# Fitting a minibinder to importin alpha

A helical surface that mixes hydrocarbon side chains with polar groups poses a chemical problem. Covering the hydrocarbon is favorable, but every polar group stripped of water needs a new partner. Our site of this kind lies on an importin alpha subunit from Timema, and our binder is a helical minibinder of 73 residues.

The target sequence, possibly a single domain: MVIDSGVVPKLIPLLSHKEVKVQTAALRAVGNIVTGTDEQTQVVLNCDALSHFPALLTHQKEKICKEAVWFLSNITAGNQQQVQAVIDTELLPKIIRNLSKVANGAGTLTF

The starting binder: SIEERMAGLVQFYAALRERVGGDRREQEAVHDFVDATFEEILDRENVSPEERRQLRREFDREMERIEREFERR

Computed backbone of the complex, before any changes:
């Protein structure tokens, strides 16, 4: 049985939508999906979600950066293959940069 | 299993730590991020208090081992 809900392929392109309100809603929706099963997370990864994250992690709006980091933390809580998928991307330096901003800005990590 | 997820998270920490170098703020931020993810794993698995203490001790040991490896460089 296919676990792909059919909605995920439509959500992923919205991660790069020009309107921040749409982009934010898509990021939150995809983020909620990856809090589910490893199979649900894999559907999101198979739709090339990570390719959108260089821009999300460097976004001008801090809320989007925080949501992007939260999304990635949920991936790294998954199985080893999913963790490796994040490691294999070139996102790690951008993740570190965002984590340093939170520490320097006196903000609290919200997971 | 929880053990497999912990092993993957330790691997992720090592990958992040390799890219940080000597910047103490980045070291702390990376450590805290991975630690928060570990707590999330435990919360989702609804482990007993005794199992949580055991897993926390094991996880802390692995994190310290990795920190020592990078400090020797």

All structures and binding effects here are inferred by computation rather than observed. Each candidate is built from, and compared with, the best design so far, which we call the template. Substitutions are always in the binder.

## 1. Phe12Leu + Val20Ala

In binder helix 1, Phe12 rests against target Thr76, Val83, Val86, Ile87 and Leu92, and Val20 against target Ile96. Does Phe12Leu + Val20Ala gain or lose affinity?

Prediction: It loses affinity. Leu12 only grazes target Val86 and Leu92, Ala20 makes no lasting contact, and the binder shifts. Smaller side chains probably cover this nonpolar patch less well, though we cannot divide the blame.

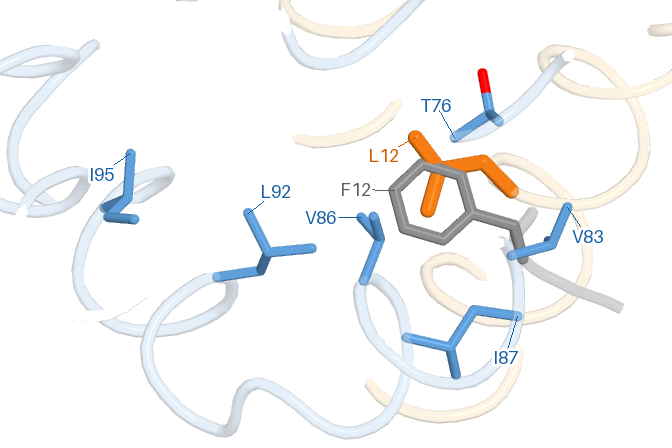
Phe12Leu (old side chain gray, new orange) beside target Thr76, Val83, Val86, Ile87 and Leu92 (blue). These views use one predicted model apiece and draw its polar contacts as dashes; the description keeps to bonds found in a majority of the models.

## 2. Phe12Gln

Phe12Gln replaces the ring in that same five-residue pocket with a polar amide. Can you tell me whether affinity is lost or gained?

Prediction: Affinity is lost. The binder adopts a different pose, with Gln12 hydrogen-bonding to target Thr76 and the Ser73 backbone. The amide finds partners, but they apparently cannot repay the lost hydrophobic packing.

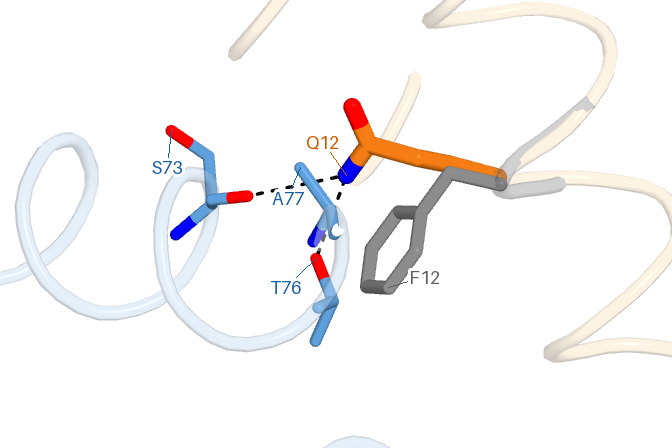
Phe12Gln near target Ser73, Thr76 and Ala77, with the old binder laid onto the new pose.

## 3. Arg5Lys

Arg5, in helix 1, forms a salt bridge with target Asp38 and hydrogen-bonds to the target backbone at Ala77 and Gly78. A basic question: what does Arg5Lys do to affinity?

Prediction: It raises it, and this candidate becomes the template. Lys5 keeps the salt bridge and lies against target Gly78, while binder Glu26 gains a hydrogen bond to target Ser100. With the backbone bonds gone, the contacts do not clearly explain lysine's advantage.

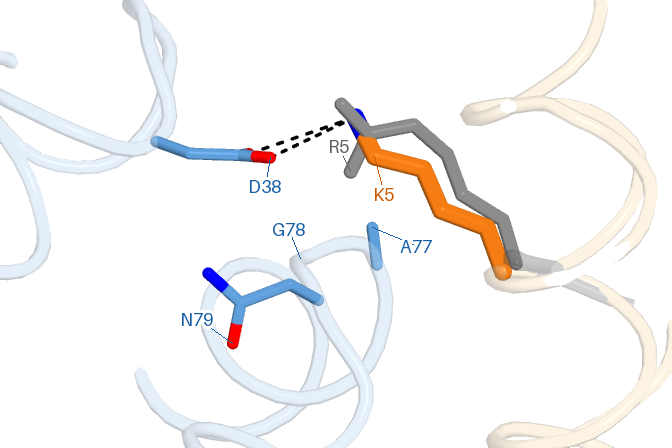
Arg5Lys beside target Asp38, Ala77, Gly78 and Asn79.

## 4. Phe12Leu

Phe12Leu, alone this time, puts a smaller hydrocarbon in place of the ring lodged between target Thr76 and Leu92. Which way does affinity move?

Prediction: Downward. Leu12 touches target Leu72 instead, the binder shifts, and Lys5 loses its salt bridge. Hydrophobicity alone seems insufficient, and the ring's shape may set where the helix sits.

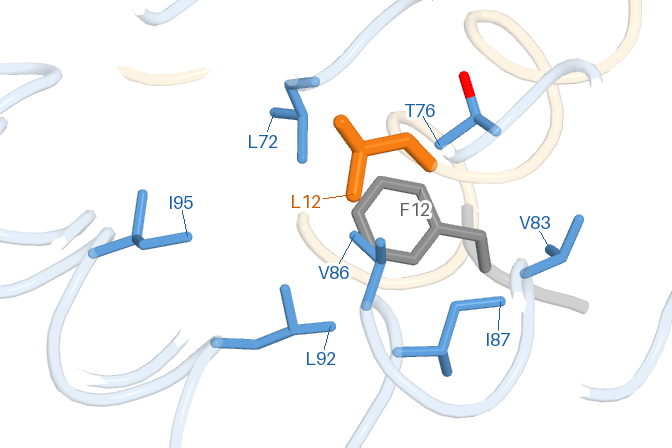
Phe12Leu among target Leu72, Thr76, Val83, Ile87 and Leu92.

## 5. Phe12Asn + Leu16Gln

One helical turn from Phe12 and its pocket, Leu16 covers target Leu92 and Ile96. Does Phe12Asn + Leu16Gln improve recognition of the target?

Prediction: No, recognition worsens greatly. No reliable pose emerges, so there are no new contacts to read. Two amides are presumably costly to bury against hydrocarbon.

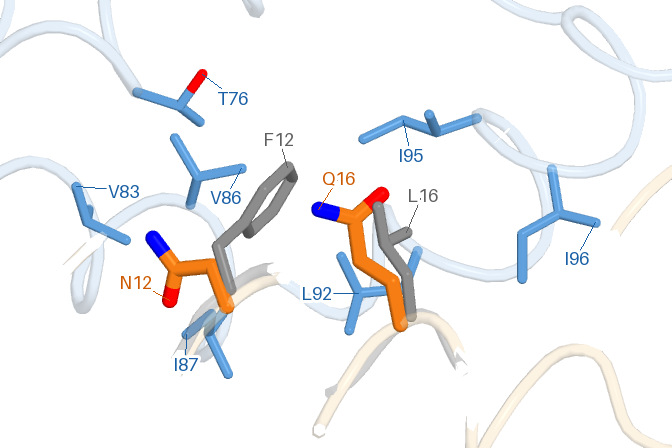
Phe12Asn + Leu16Gln laid onto the earlier design's pose, near target Thr76, Ile87, Leu92 and Ile96.

## 6. Lys5Gln

Lys5 pairs with target Asp38 and leans on Gly78. Would the neutral amide of Lys5Gln compromise the binder's hold?

Prediction: Yes, it likely would. The salt bridge disappears, and Gln5 merely brushes target Ala77 and Gly78. Since arginine and lysine both make that bridge, positive charge probably matters here.

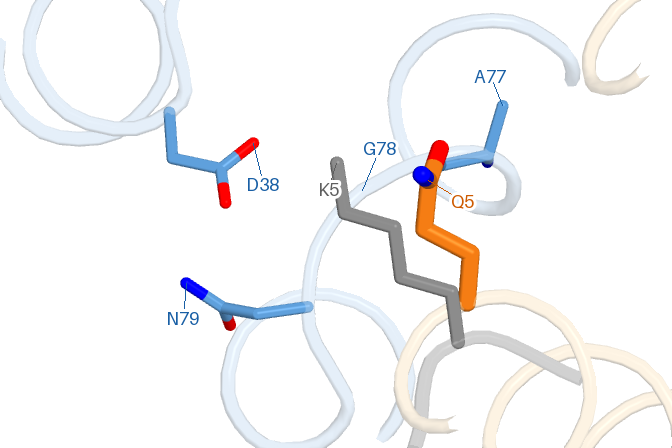
Lys5Gln beside target Asp38, Ala77, Gly78 and Asn79.

## 7. Phe12Trp + Ala15Ile

Ala15, in helix 1, touches target Ile87, which also lines the pocket around binder Phe12. Does Phe12Trp + Ala15Ile gain or lose affinity?

Prediction: It loses a great deal. The binder can no longer be placed with confidence. Two enlarged neighbors may crowd the site, but neither is tested alone.

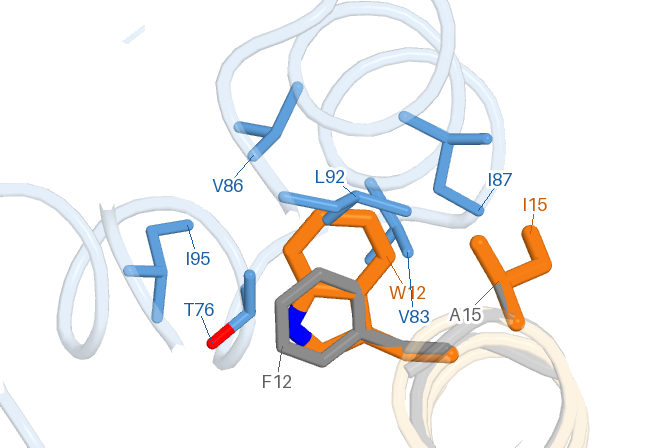
Phe12Trp + Ala15Ile laid onto the earlier design's pose, near target Val83, Val86, Ile87 and Leu92.

## 8. Ala29Leu

Over in helix 2, the methyl group of Ala29 meets target Leu99. Who can tell me whether Ala29Leu loses or gains affinity?

Prediction: It gains a great deal, and Leu29 joins Lys5 in the template. Leu29 reaches target Ser100 as well as Leu99, and binder Phe33 picks up target Ile95. The larger hydrocarbon probably fills space that alanine leaves empty.

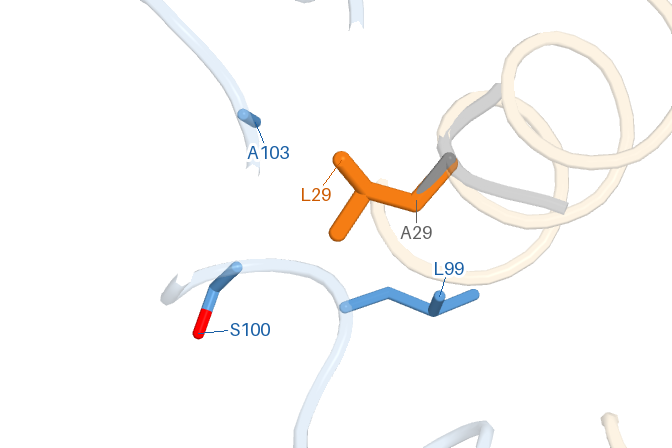
Ala29Leu beside target Leu99, Ser100 and Ala103.

## 9. Phe12Leu

In this template, Phe12 contacts target Thr76, Val83, Ile87 and Leu92. What does Phe12Leu do to affinity now?

Prediction: It reduces it sharply. Again Leu12 turns to target Leu72, the binder moves, and the Lys5 salt bridge breaks. Better packing on helix 2 apparently cannot stand in for the ring.

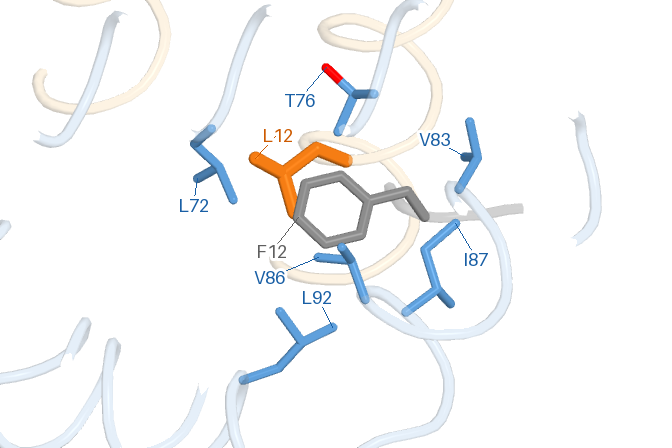
Phe12Leu among target Leu72, Thr76, Val83, Ile87 and Leu92.

## 10. Thr37Val

Thr37, in helix 2, sits against target Thr76 and Ala77. Thr37Val exchanges its hydroxyl for a methyl. In which direction does affinity go?

Prediction: Steeply downward. Val37 touches target Ser73 instead, and binder Phe33 loses target Ile95. The two side chains are similar in size, so polarity may matter, though the contacts do not explain so large a loss.

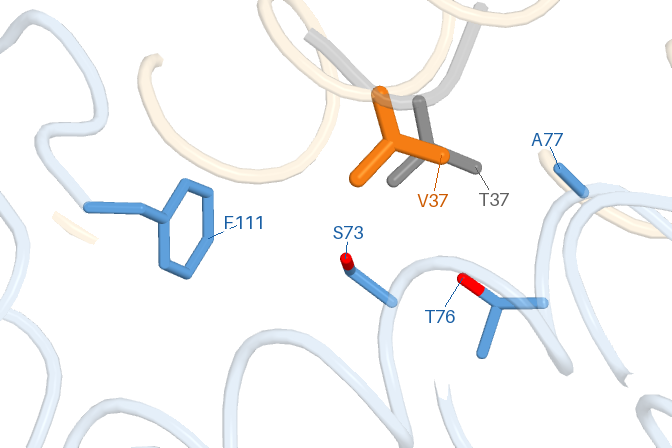
Thr37Val near target Ser73, Thr76, Ala77 and Phe111.

## 11. Leu16Glu

Leu16 lies across target Leu92 and Ile96. Does Leu16Glu confer better recognition?

Prediction: No, recognition becomes far worse. Glu16 keeps only target Leu92, the binder shifts, and Val20 parts from target Ile96. A carboxylate probably gives up water here without finding a compensating partner.

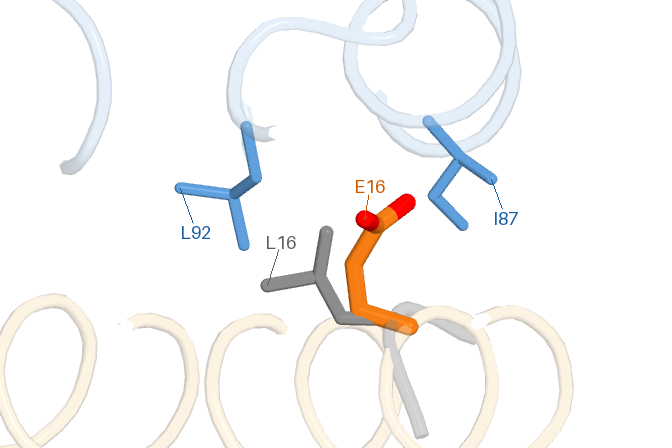
Leu16Glu near target Ile87 and Leu92, with the old binder laid onto the new pose.

## 12. Phe12Tyr

Phe12Tyr adds a hydroxyl to the ring that contacts target Thr76, Val83, Ile87 and Leu92. Is that likely to compromise the hold?

Prediction: Yes, severely. Tyr12 meets target Thr76, Val86 and Ile87, but the binder is displaced and Lys5 loses its salt bridge. The pocket may offer neither room nor a partner for the hydroxyl.

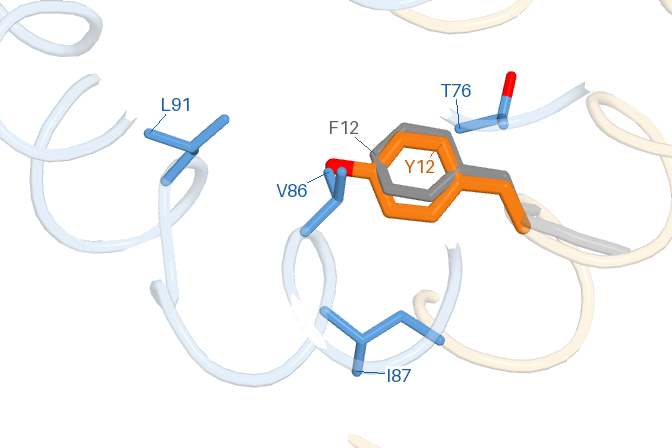
Phe12Tyr near target Thr76, Val86, Ile87 and Leu91, with the old binder laid onto the new pose.

## 13. Arg44Trp

Arg44, in helix 2, touches target Thr35 and hydrogen-bonds to target Asn74. Does Arg44Trp gain or lose affinity against the template?

Prediction: It loses affinity. Trp44 gives up both partners and settles on target Ala77. This polar edge seems to suit a long, flexible hydrogen-bond donor better than a rigid ring.

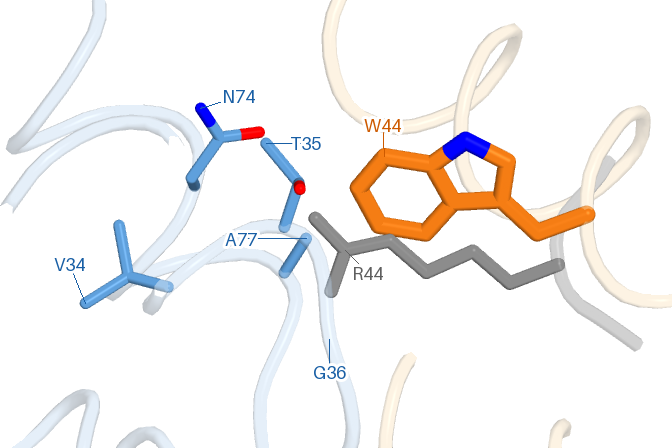
Arg44Trp near target Val34, Thr35, Asn74 and Ala77.

## 14. Arg25Ser

Arg25, in helix 2, hydrogen-bonds to target Asn104 in the starting design but has no stable partner in the template. Would you say Arg25Ser loses or gains affinity?

Prediction: Neither; affinity is about the same, and the template keeps Arg25. Ser25 also makes no lasting contact, which probably explains the indifference, although binder Glu4 loses a backbone hydrogen bond with target Gln80.

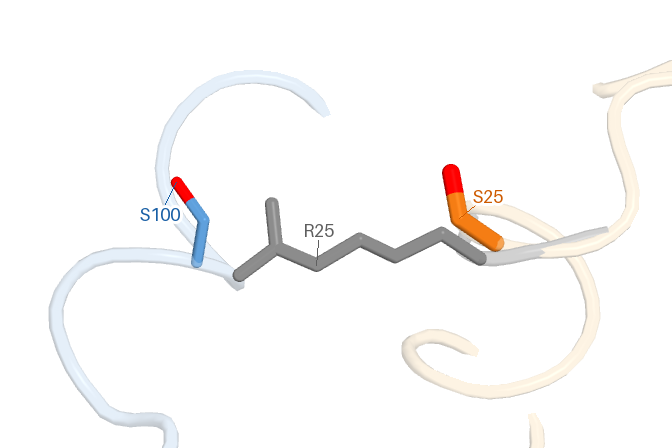
Arg25Ser near target Ser100.

## 15. Leu29Lys

Leu29 rests on target Leu99 and Ser100. Put simply, what does Leu29Lys do to affinity?

Prediction: It reduces it greatly. Lys29 retains target Leu99 but not Ser100. Taken with alanine, this suggests that length is not enough and the position needs nonpolar bulk.

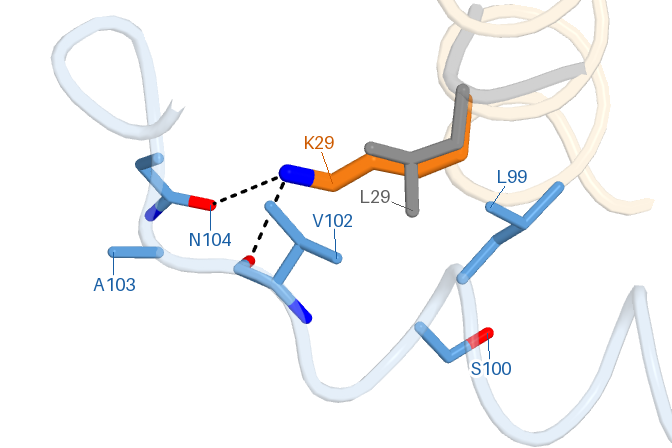
Leu29Lys near target Leu99, Ser100, Val102 and Ala103.

## 16. Thr37Asn + Glu50Ala

Thr37 contacts target Thr76 and Ala77, whereas Glu50, in helix 3, has no persistent target partner. Where does affinity move with Thr37Asn + Glu50Ala?

Prediction: Downward. Asn37 hydrogen-bonds to target Thr76 but, like valine, leaves target Ala77 for Ser73. Position 37 is the likelier cause, which would mean that threonine's shape counts too, but Glu50Ala cannot be excluded.

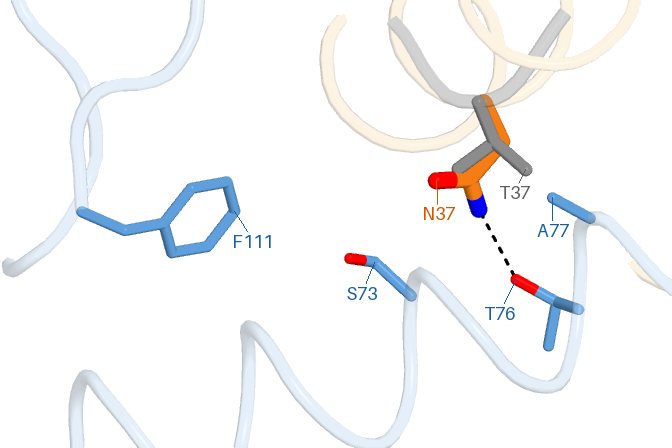
Thr37Asn near target Ser73, Thr76, Ala77 and Phe111.

## 17. Gln11Phe + Leu16Val

In helix 1, Gln11 skims target Gln84 and Ile87, while Leu16 covers target Leu92 and Ile96. Does Gln11Phe + Leu16Val improve recognition?

Prediction: No, it worsens greatly. Phe11 rests on target Ile87 and Val16 keeps both of leucine's partners, though binder Phe33 loses target Ile95. The contacts explain little. Valine's shorter reach and lower helix propensity may contribute, but neither substitution is isolated.

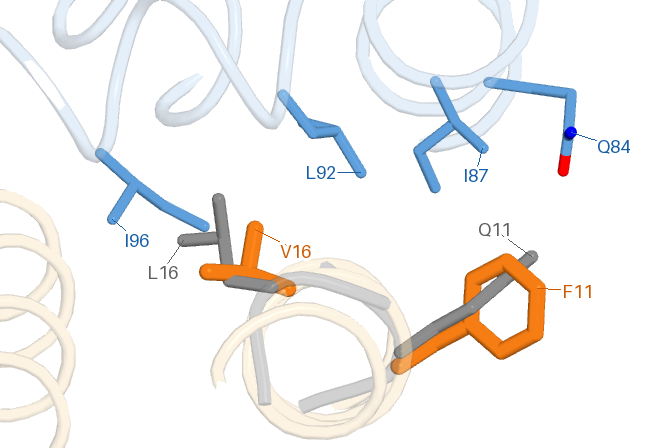
Gln11Phe + Leu16Val beside target Gln84, Ile87, Leu92 and Ile96.

## 18. Leu16Met + Arg19Glu

Leu16 touches target Leu92 and Ile96, and Arg19, a turn along helix 1, touches target Leu92 and Pro93. Would Leu16Met + Arg19Glu compromise the hold?

Prediction: Unlikely; the hold probably tightens, and this candidate becomes the template. Both positions keep their partners, binder Val30 gains target Ile96, and Arg44 adds a hydrogen bond to the backbone of target Val34. Flexible methionine may let the helices settle, but the credit belongs to the pair.

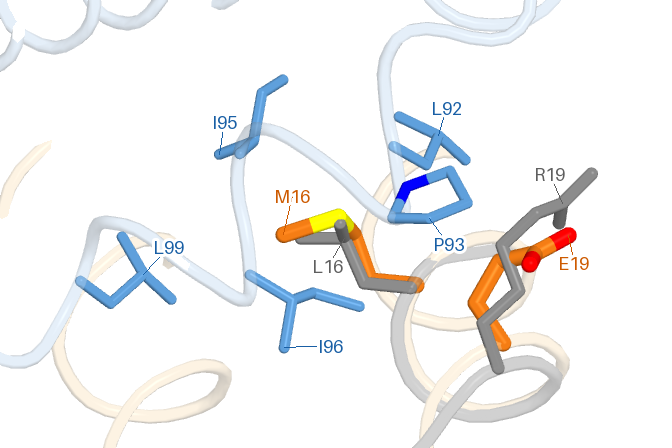
Leu16Met + Arg19Glu beside target Leu92, Pro93, Ile95 and Ile96.

## What this target wants

The best design carries Arg5Lys + Leu16Met + Arg19Glu + Ala29Leu. Its interface is confidently modelled, and it is predicted to bind far better than the starting binder.

Its sequence: SIEEKMAGLVQFYAAMREEVGGDRREQELVHDFVDATFEEILDRENVSPEERRQLRREFDREMERIEREFERR

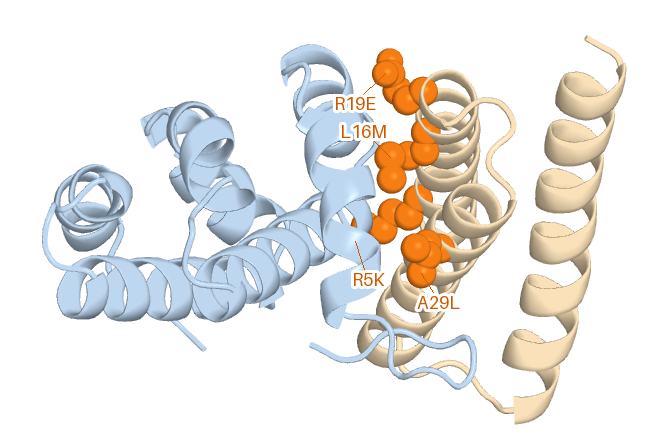
The final complex, with the target pale blue, the binder pale orange and side chains that differ from the start as orange spheres.

The predictions favor a closely fitted nonpolar center. That means phenylalanine at binder position 12, leucine at 29 against target Leu99, and leucine or methionine at 16 over target Leu92 and Ile96, with methionine tested only alongside Glu19. Binder Phe33 also makes broad contact, though it is never varied.

Around that center, they favor specific polar side chains: lysine at 5 for target Asp38, threonine at 37 against target Thr76 and Ala77, and arginine at 44 for target Asn74. Binder position 25 accepts arginine or serine.

They disfavor smaller, larger or more polar replacements for Phe12, as well as glutamate at 16, lysine at 29, loss of the charge at 5, valine at 37 and tryptophan at 44.